# Reading a nanobody interface, mutation by mutation

The target is beta-hydroxyacyl-ACP dehydratase from Nitrospirota: MGPERIVTIGADHPSLAGHFPGHPVVPGVVILGEVMNAIGEMAEQNIEFVGMPSAKFMSPLNPGEPLTIRLDQQGNSAMEFTCTTGTRLIASGCMLYRIVADDSTGDL

The starting nanobody, numbered sequentially: QLQLVESGGGLVQAGGSMRLSCAASGTIILYLMGWHRQAPGKQRELVAKINFSRTNYDDSVKGRFTISRDNTKNTVYLQMNSLKVEDTAVYYCAARGALGPGEVYWGQGTQVTVSS

The two are predicted to dock like this:
């Protein structure tokens, strides 16, 4: 069983402005940012993300709903993620990363 | 298209402090953000970058400069302390999607001049 992280995005989160007036939902980019945070916390080494070959959003996440992020490491370079709230599937996909030295040459 | 606008540059005496700001036109959550600088006649060099909570600095600025980000304001900062004449340069904010290779977006730059 892979590691889990639970996060909640509140109704006052700045990313919700303009994201469906009268019907706010958590934007996919915010959910993906939380996935990246979870992977970074799990990784005990410096990592650099290098791709996201898949991401699928199955249902909207409402503000205040707890988001459970489950990670499943695939070798040394890929992380599968599954995001749920309760039993409802919110998102799933795969992010690619590489382990880098402390003085990473970063792609910036 | 992410647009970046730097501010906060100017003239400062050696030993002084200055904070640069970089305002982005949209959410920066999925972006690797950073600062570069270019002194006259020299190549542009990375100064600092920030990836979520992790930061990286050029050796010439370690201990003196601090990069930070405020995702709620879509803004990245560079706090510069103990400034030296050699820090004189145009400072550029840069951004690239954090999830893989892609285009680097640049601001127009802000001049920092450190006088002795």
């Amino acid at each position: 069983m892979g590691p889990e992280r639970i996060v909640t995005i509140g109704a006052d989160h700045p990313s919700l402005a303009g994201h469906f007036p009268g019907h706010p939902v958590v934007p996919g980019v915010v959910i993906l940012g939380e996935v990246m945070n979870a992977i970074g916390e799990m990784a005990e080494q410096n990592i650099e993300f290098v791709g996201m070959p898949s991401a699928k959003f199955m249902s909207p996440l409402n503000p205040g709903e707890p988001l459970t992020i489950r990670l499943d490491q695939q070798g040394n370079s890929a992380m599968e993620f599954t995001c749920t709230t309760g039993t409802r599937l919110i998102a799933s996909g795969c992010m690619l990363y590489r382990i880098v030295a402390d003085d990473s040459t970063g792609d910036l | 298209q992410l647009q970046l606008v730097e501010s906060g540059g100017g003239l400062v005496q050696a030993g002084g402090s200055m904070r640069l700001s970089c305002a982005a036109s949209g959410t920066i959550i999925l972006y690797l953000m950073g600062w570069h600088r270019q002194a006259p006649g020299k190549q542009r060099e990375l100064v600092a970058k920030i990836n979520f909570s992790r930061t990286n600095y050029d050796d010439s600025v370690k201990g003196r400069f601090t990069i930070s980000r405020d995702n709620t304001k879509n803004t990245v900062y560079l706090q510069m302390n103990s400034l030296k004449v050699e820090d004189t340069a145009v400072y550029y904010c840069a951004a690239r999607g954090a999830l893989g290779p892609g285009e680097v977006y640049w601001g127009q730059g802000t001049q920092v001049t450190v006088s002795s």

Every structure and effect here comes from comparing computer predictions of the interface, not from measurement.

## The nonpolar contacts of CDR1 and CDR3

What happens when the binder takes p.Leu30Val, p.Leu32Phe and p.Ala94Val together? The candidate ranks far worse than the starting design, our first baseline. Originally, binder Leu30 rests against target Val29 and Leu32, while binder Leu32 and Ala94 meet target Leu108. The candidate cannot be placed reliably, so a poor fit of the new shapes is only an inference.

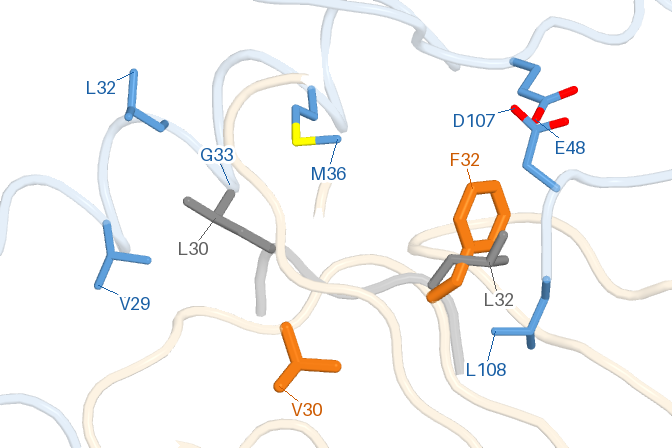
Mutations p.Leu32Phe and p.Leu30Val, overlaid on the earlier pose, with old side chains gray, new ones orange and target residues, including Val29 and Leu108, blue. Only one of the repeated predictions is pictured each time, with dashes for its possible hydrogen bonds; some don't hold up in repeat predictions, and the text doesn't count them.

How about p.Asn51Ile in CDR2 with p.Leu99Ala in CDR3? The pair is predicted to weaken binding. Asn51 only grazes target Ile47, but Leu99 lies against target Met36, Phe49, Met52 and Met95. Alanine probably covers too little of that oily patch, though no dependable pose confirms it.

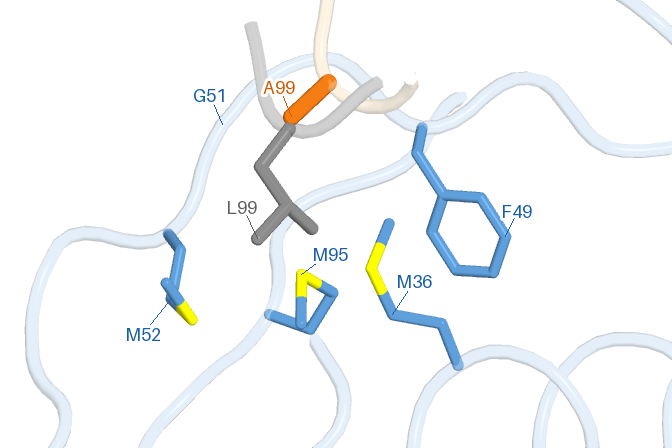
Mutation p.Leu99Ala beside target Met36, Phe49 and Met52.

Where do p.Leu30Ser, p.Leu32Ile and p.Leu99Thr lead? The modelled interface deteriorates sharply, and its geometry becomes uncertain. Leucines 30 and 99 give way to smaller, hydroxyl-bearing residues, which plausibly suit their nonpolar surroundings less well.

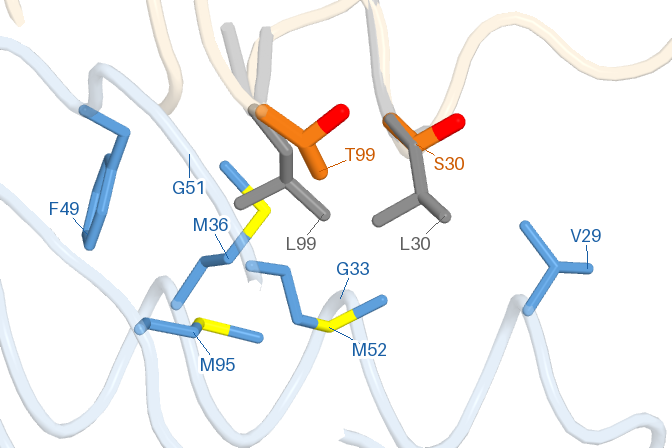
Mutations p.Leu99Thr and p.Leu30Ser, overlaid near target Val29, Met36 and Phe49.

And p.Leu99Gln with p.Val104Trp? This is computed to be highly unfavorable. A polar amide replaces the leucine on the methionine-rich patch, and a bulky ring replaces a valine that just brushes target Leu108. Either could be responsible, and there is no trustworthy pose to inspect.

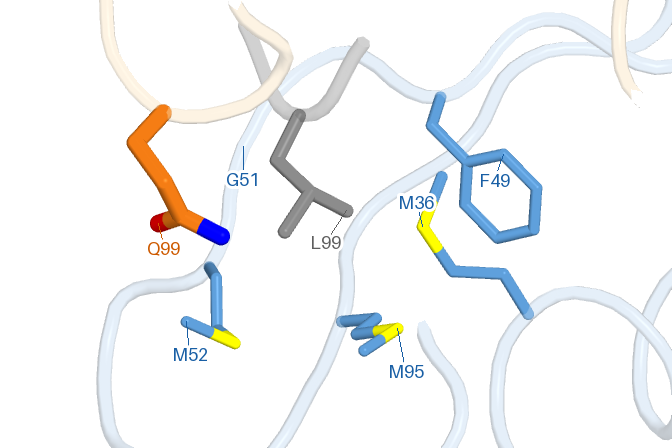
Mutation p.Leu99Gln beside target Met36, Met52 and Met95.

What do you expect from p.Leu30Phe and p.Arg96Asp? They are predicted to diminish binding greatly. Baseline Arg96 forms salt bridges with target Glu48 and Asp107, which would likely repel aspartate, while phenylalanine may crowd target Val29. Both ideas are tentative, since the placement is unresolved.

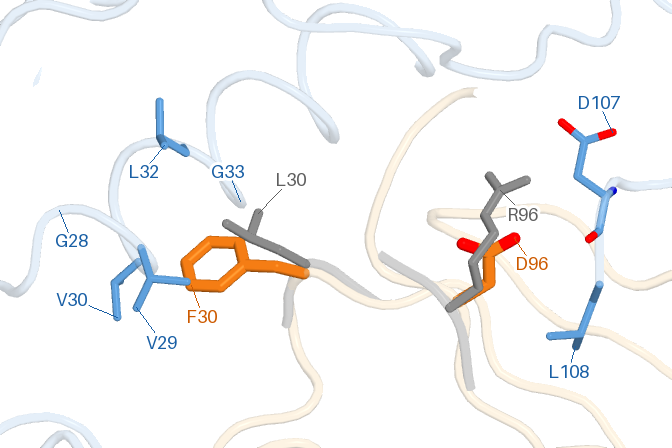
Mutations p.Leu30Phe and p.Arg96Asp, overlaid near target Val29 and Asp107.

## CDR2 and its neighboring loops

Does p.Ser53Gly alone matter? It is predicted to strengthen binding and joins the baseline. Serine has no stable partner, whereas glycine lightly touches target Asn37, Gly40 and Glu41, perhaps because losing the side chain lets the loop approach that helix. Framework Thr72 also gains target His13, although binder Leu99 loses its backbone hydrogen bond to target Gly51.

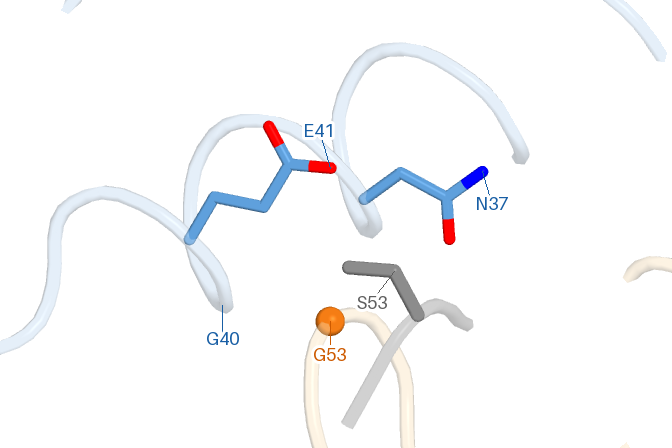
Mutation p.Ser53Gly, overlaid near target Asn37, Gly40 and Glu41.

What of two lysines, p.Leu32Lys and p.Arg54Lys? The modelled interface improves, and both are carried forward. Binder Leu32, by now only skimming the target's tail, becomes a lysine that pairs with target Glu48 and leans on Leu108. Lys54 gives up arginine's hold on target Asn46 but hydrogen-bonds to the backbone of Gly40 as well as Ala43. The new salt bridge may help, but neither mutation is tested alone.

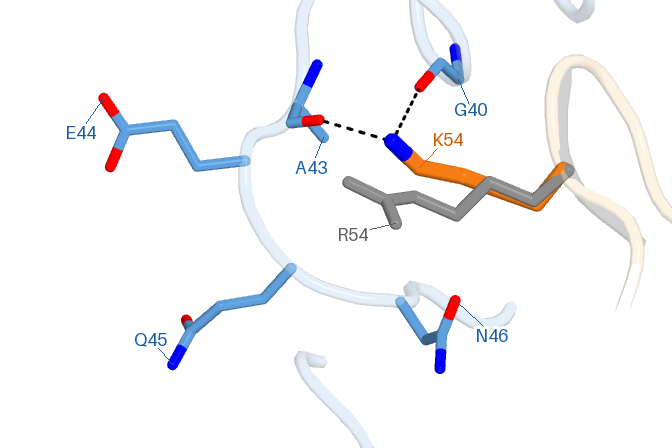
Mutation p.Arg54Lys beside target Gly40, Ala43 and Asn46.

How do p.Ile29Leu, p.Lys49Ser and p.Ala98Leu fare? They rank far worse. In the baseline, Ile29 covers target Val29 and Val30, Lys49 bonds to the backbone of target Asp107, and Ala98 sits against target Met36. Serine may be too short and Leu98 too large, but the model settles on no clear arrangement.

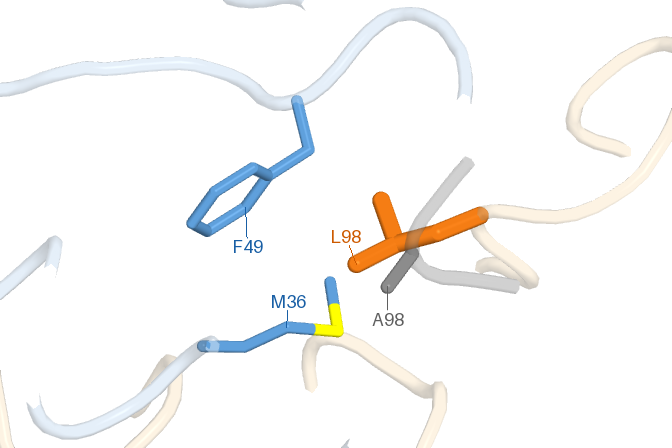
Mutation p.Ala98Leu, overlaid near target Met36 and Phe49.

What follows from p.Asn56Tyr with p.Gly100Ser? Predicted binding is essentially unchanged, so the baseline stays. Tyr56 loses asparagine's faint touch on target Asn46. Ser100, replacing a loosely engaged glycine, hydrogen-bonds to target Glu48 and the Phe49 backbone, while binder Leu99 trades target Met36 for Phe49. Extra hydrogen bonds need not bring a net gain.

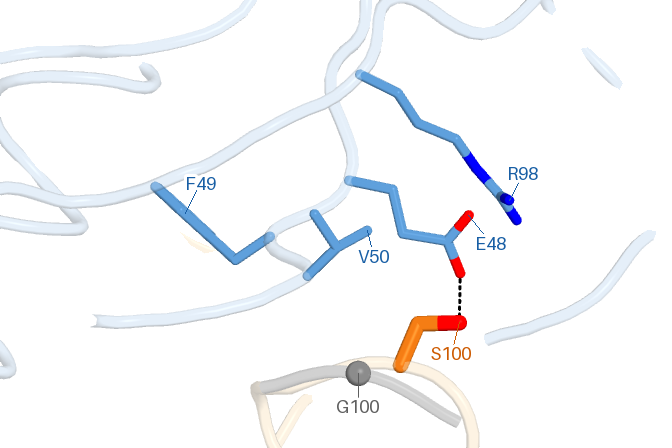
Mutation p.Gly100Ser beside target Glu48 and Phe49.

What if a ring becomes an amide, as in p.Phe52Asn? This is predicted to weaken binding severely. Phe52 presses against target Met36, Asn37 and Phe49. Asparagine still reaches Met36 and Phe49 and even bonds to the Met36 backbone, which suggests that the broad aromatic surface is what counts.

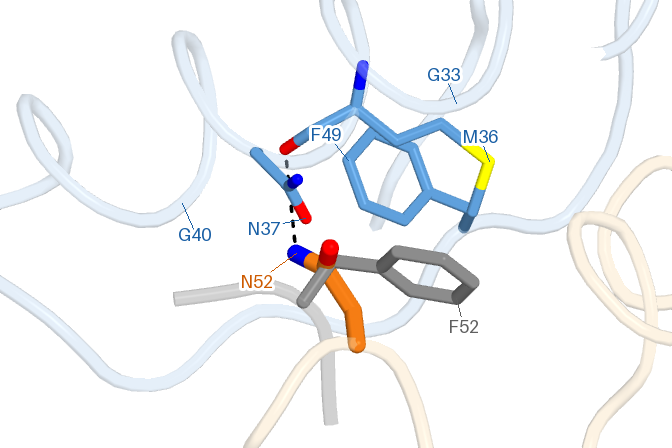
Mutation p.Phe52Asn beside target Met36, Asn37 and Phe49.

How does p.Ala94Tyr combine with p.Leu99Ser? The modelled interface deteriorates markedly. Tyr94 meets target Leu108 more fully than alanine does, but Ser99 lets go of target Met36, Gly51 and Met52. That loss is the likelier cause, given the other candidates with small or polar residues at 99.

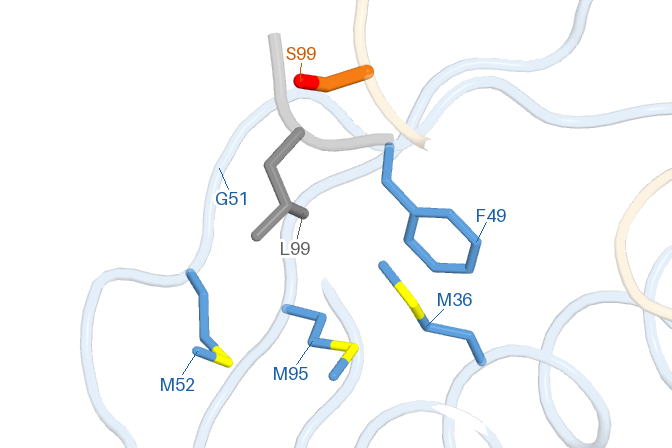
Mutation p.Leu99Ser beside target Met36, Gly51 and Met52.

Does p.Asn51Asp make a difference? It is computed to be unfavorable. Neither residue holds a lasting contact, so direct interactions do not explain the result. Elsewhere, binder Lys32, Leu46 and Lys49 lose contacts with the target's tail, possibly an indirect effect of the added charge.

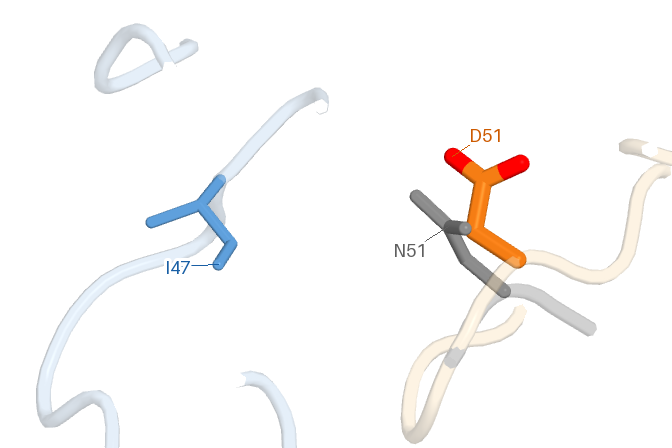
Mutation p.Asn51Asp near target Ile47.

## The CDR3 tip and the surrounding rim

What about p.Leu99Phe with p.Gly100Ser? The candidate ranks about level with the baseline and is not kept. Phe99 retains leucine's contacts with target Met36, Gly51 and Met52 and adds Phe49, while Ser100 finds no steady partner. The patch apparently accepts another large hydrophobic residue.

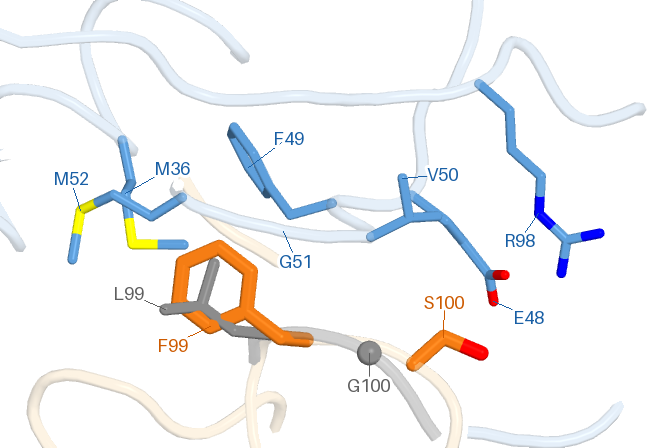
Mutations p.Leu99Phe and p.Gly100Ser beside target Met36, Phe49 and Met52.

Where do p.Lys32Asp, p.Lys54Arg and p.Gly100Pro take us? Together they are predicted to boost binding, and all enter the baseline. Asp32 still touches target Leu108, and binder Arg96 takes over the salt bridge to target Glu48. The restored Arg54 lies along target Gly40, Gln45 and Asn46, hydrogen-bonding to Asn46 and the Ala43 backbone. Pro100 scarcely reaches target Val50 but may stiffen the loop. The credit cannot be divided among them.

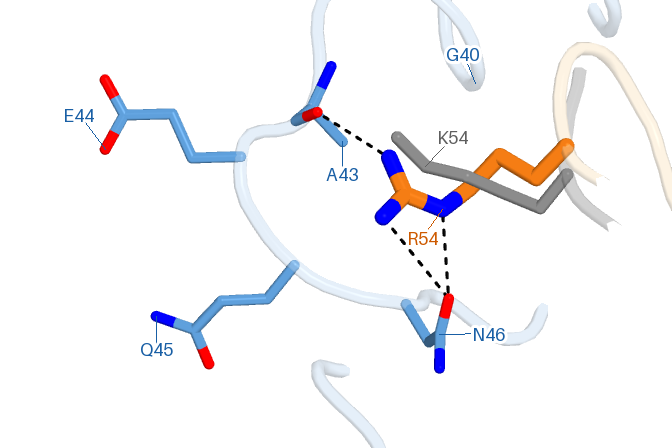
Mutation p.Lys54Arg beside target Gly40, Ala43, Gln45 and Asn46.

What comes of p.Gly34Val and p.Pro101Met? This candidate ranks worse. Val34 makes firmer contact with target Leu108 than glycine does, but Met101 gives up proline's close fit along target Glu48, Phe49 and Val50. Loosening from that strand may outweigh the gain at the tail.

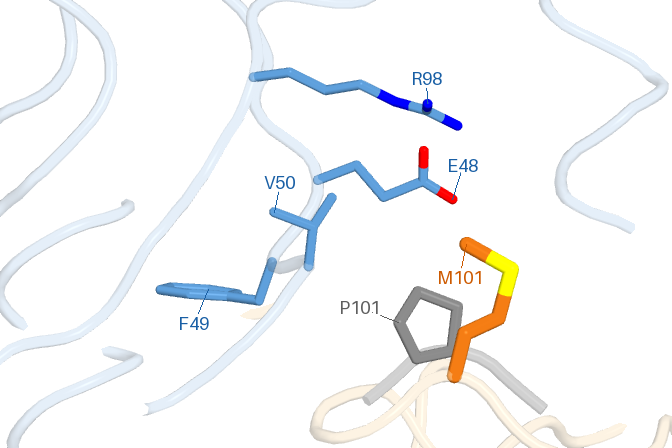
Mutation p.Pro101Met beside target Glu48, Phe49 and Val50.

How would you judge p.Lys49Met with p.Gly53Asn? They are predicted to diminish binding. Met49 keeps target Leu108 and adds Thr105, while Asn53 grazes only target Gly40. Binder Arg54 loses target Gly40 and Ala43 and bonds to the Ile47 backbone, so a side chain at 53 may be displacing the loop.

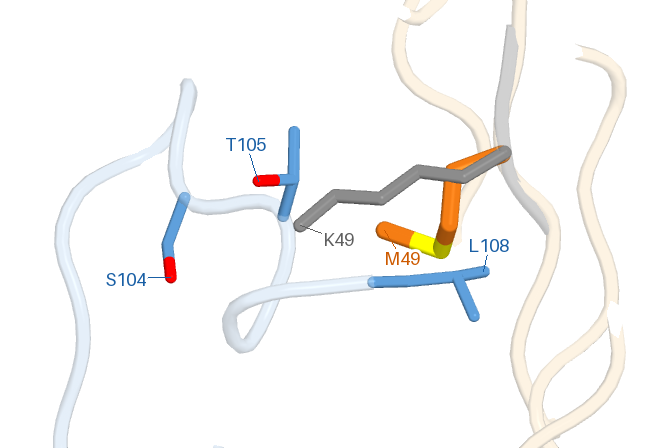
Mutation p.Lys49Met, overlaid near target Thr105 and Leu108.

## Around the target's Glu48 and tail

What do p.Ile29Met and p.Arg96His do? The modelled interface deteriorates substantially. Met29 keeps target Val30 but exchanges Val29 for Gly33. His96, shorter than arginine and mostly neutral, loses the salt bridge to target Glu48 and finds nothing in its place.

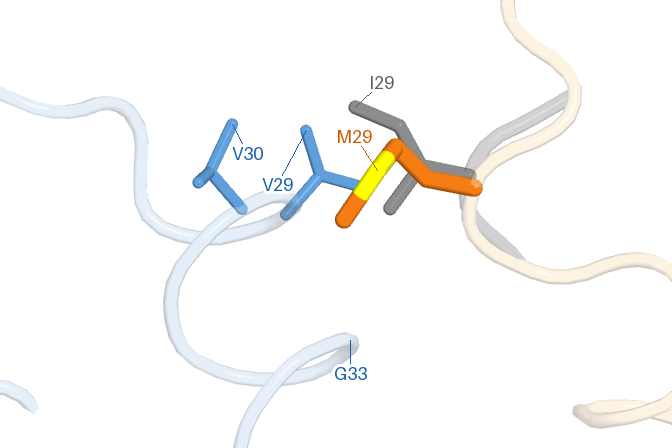
Mutation p.Ile29Met beside target Val29, Val30 and Gly33.

And p.Arg96Tyr by itself? It is computed to be strongly unfavorable. Tyrosine makes no persistent contact, the bridge to target Glu48 disappears, and the binder shifts. This isolates position 96 and suggests that it needs arginine's reach and positive charge.

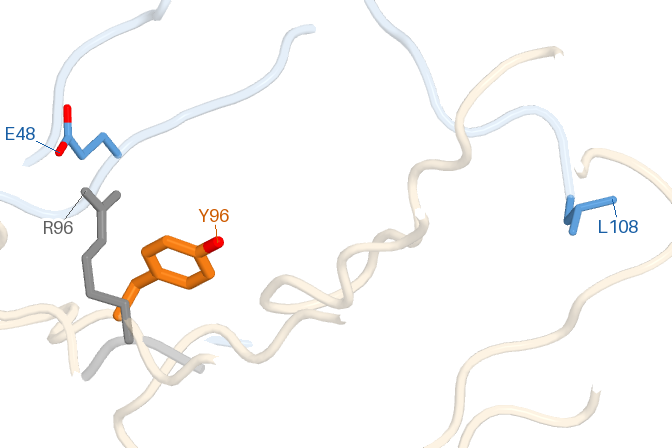
Mutation p.Arg96Tyr beside target Glu48 and Leu108.

What results from p.Asp32Ser with p.Gly34Arg? The pair is predicted to weaken binding. Arg34 reaches further than glycine, contacting target Leu108 and bonding to the Asp107 backbone, but binder Ser32 and Lys49 no longer lean on that leucine. The new contacts may simply displace existing ones.

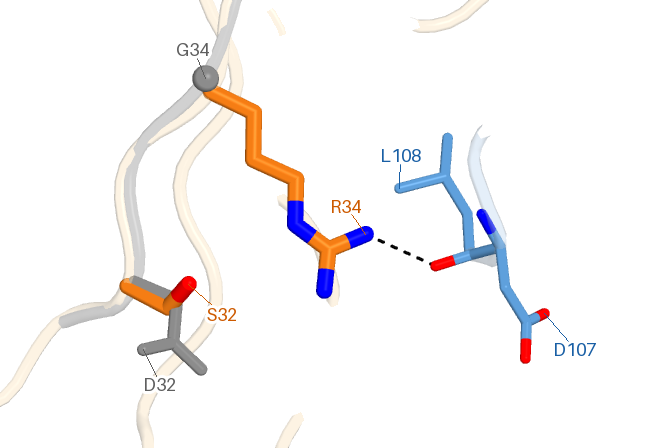
Mutations p.Gly34Arg and p.Asp32Ser beside target Asp107 and Leu108.

## The whole interface

The best design carries p.Leu32Asp, p.Ser53Gly and p.Gly100Pro, ranks far better than the start, and has a confidently predicted interface.

Its sequence: QLQLVESGGGLVQAGGSMRLSCAASGTIILYDMGWHRQAPGKQRELVAKINFGRTNYDDSVKGRFTISRDNTKNTVYLQMNSLKVEDTAVYYCAARGALPPGEVYWGQGTQVTVSS

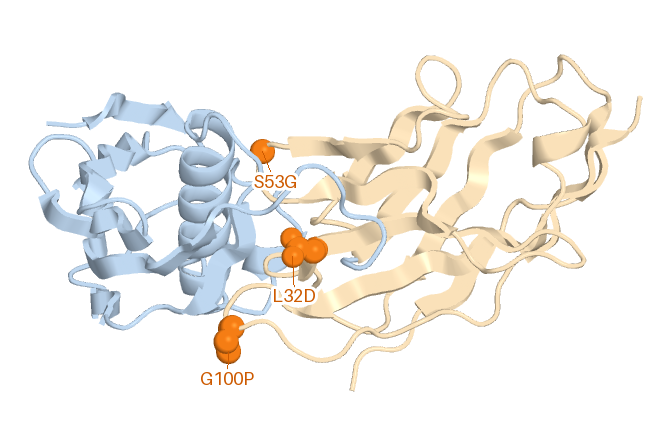
The final complex, with the target pale blue, the binder pale orange and side chains that differ from the start as orange spheres.

So what does this target want? The predictions favor a hydrophobic center: aromatic Phe52 and a large nonpolar residue at binder position 99, over the patch around target Met36, Phe49 and Met52. Beside it, binder Ile29 and Leu30 cover the area around target Val29, though their mutations appear only in combinations.

Around that center, they favor Arg96 paired with target Glu48, glycine at 53 and a long basic residue at 54 along the target's helix and adjoining loop, and Pro101 against its strand. Binder position 32 accepts either charge in the combinations tried, and position 100 takes glycine, serine or proline.

They disfavor small or polar residues at 99, an amide at 52, aspartate at 51 and the loss of Arg96. Added bulk at 34 or 94, facing target Leu108, brings no predicted gain in any candidate that includes it.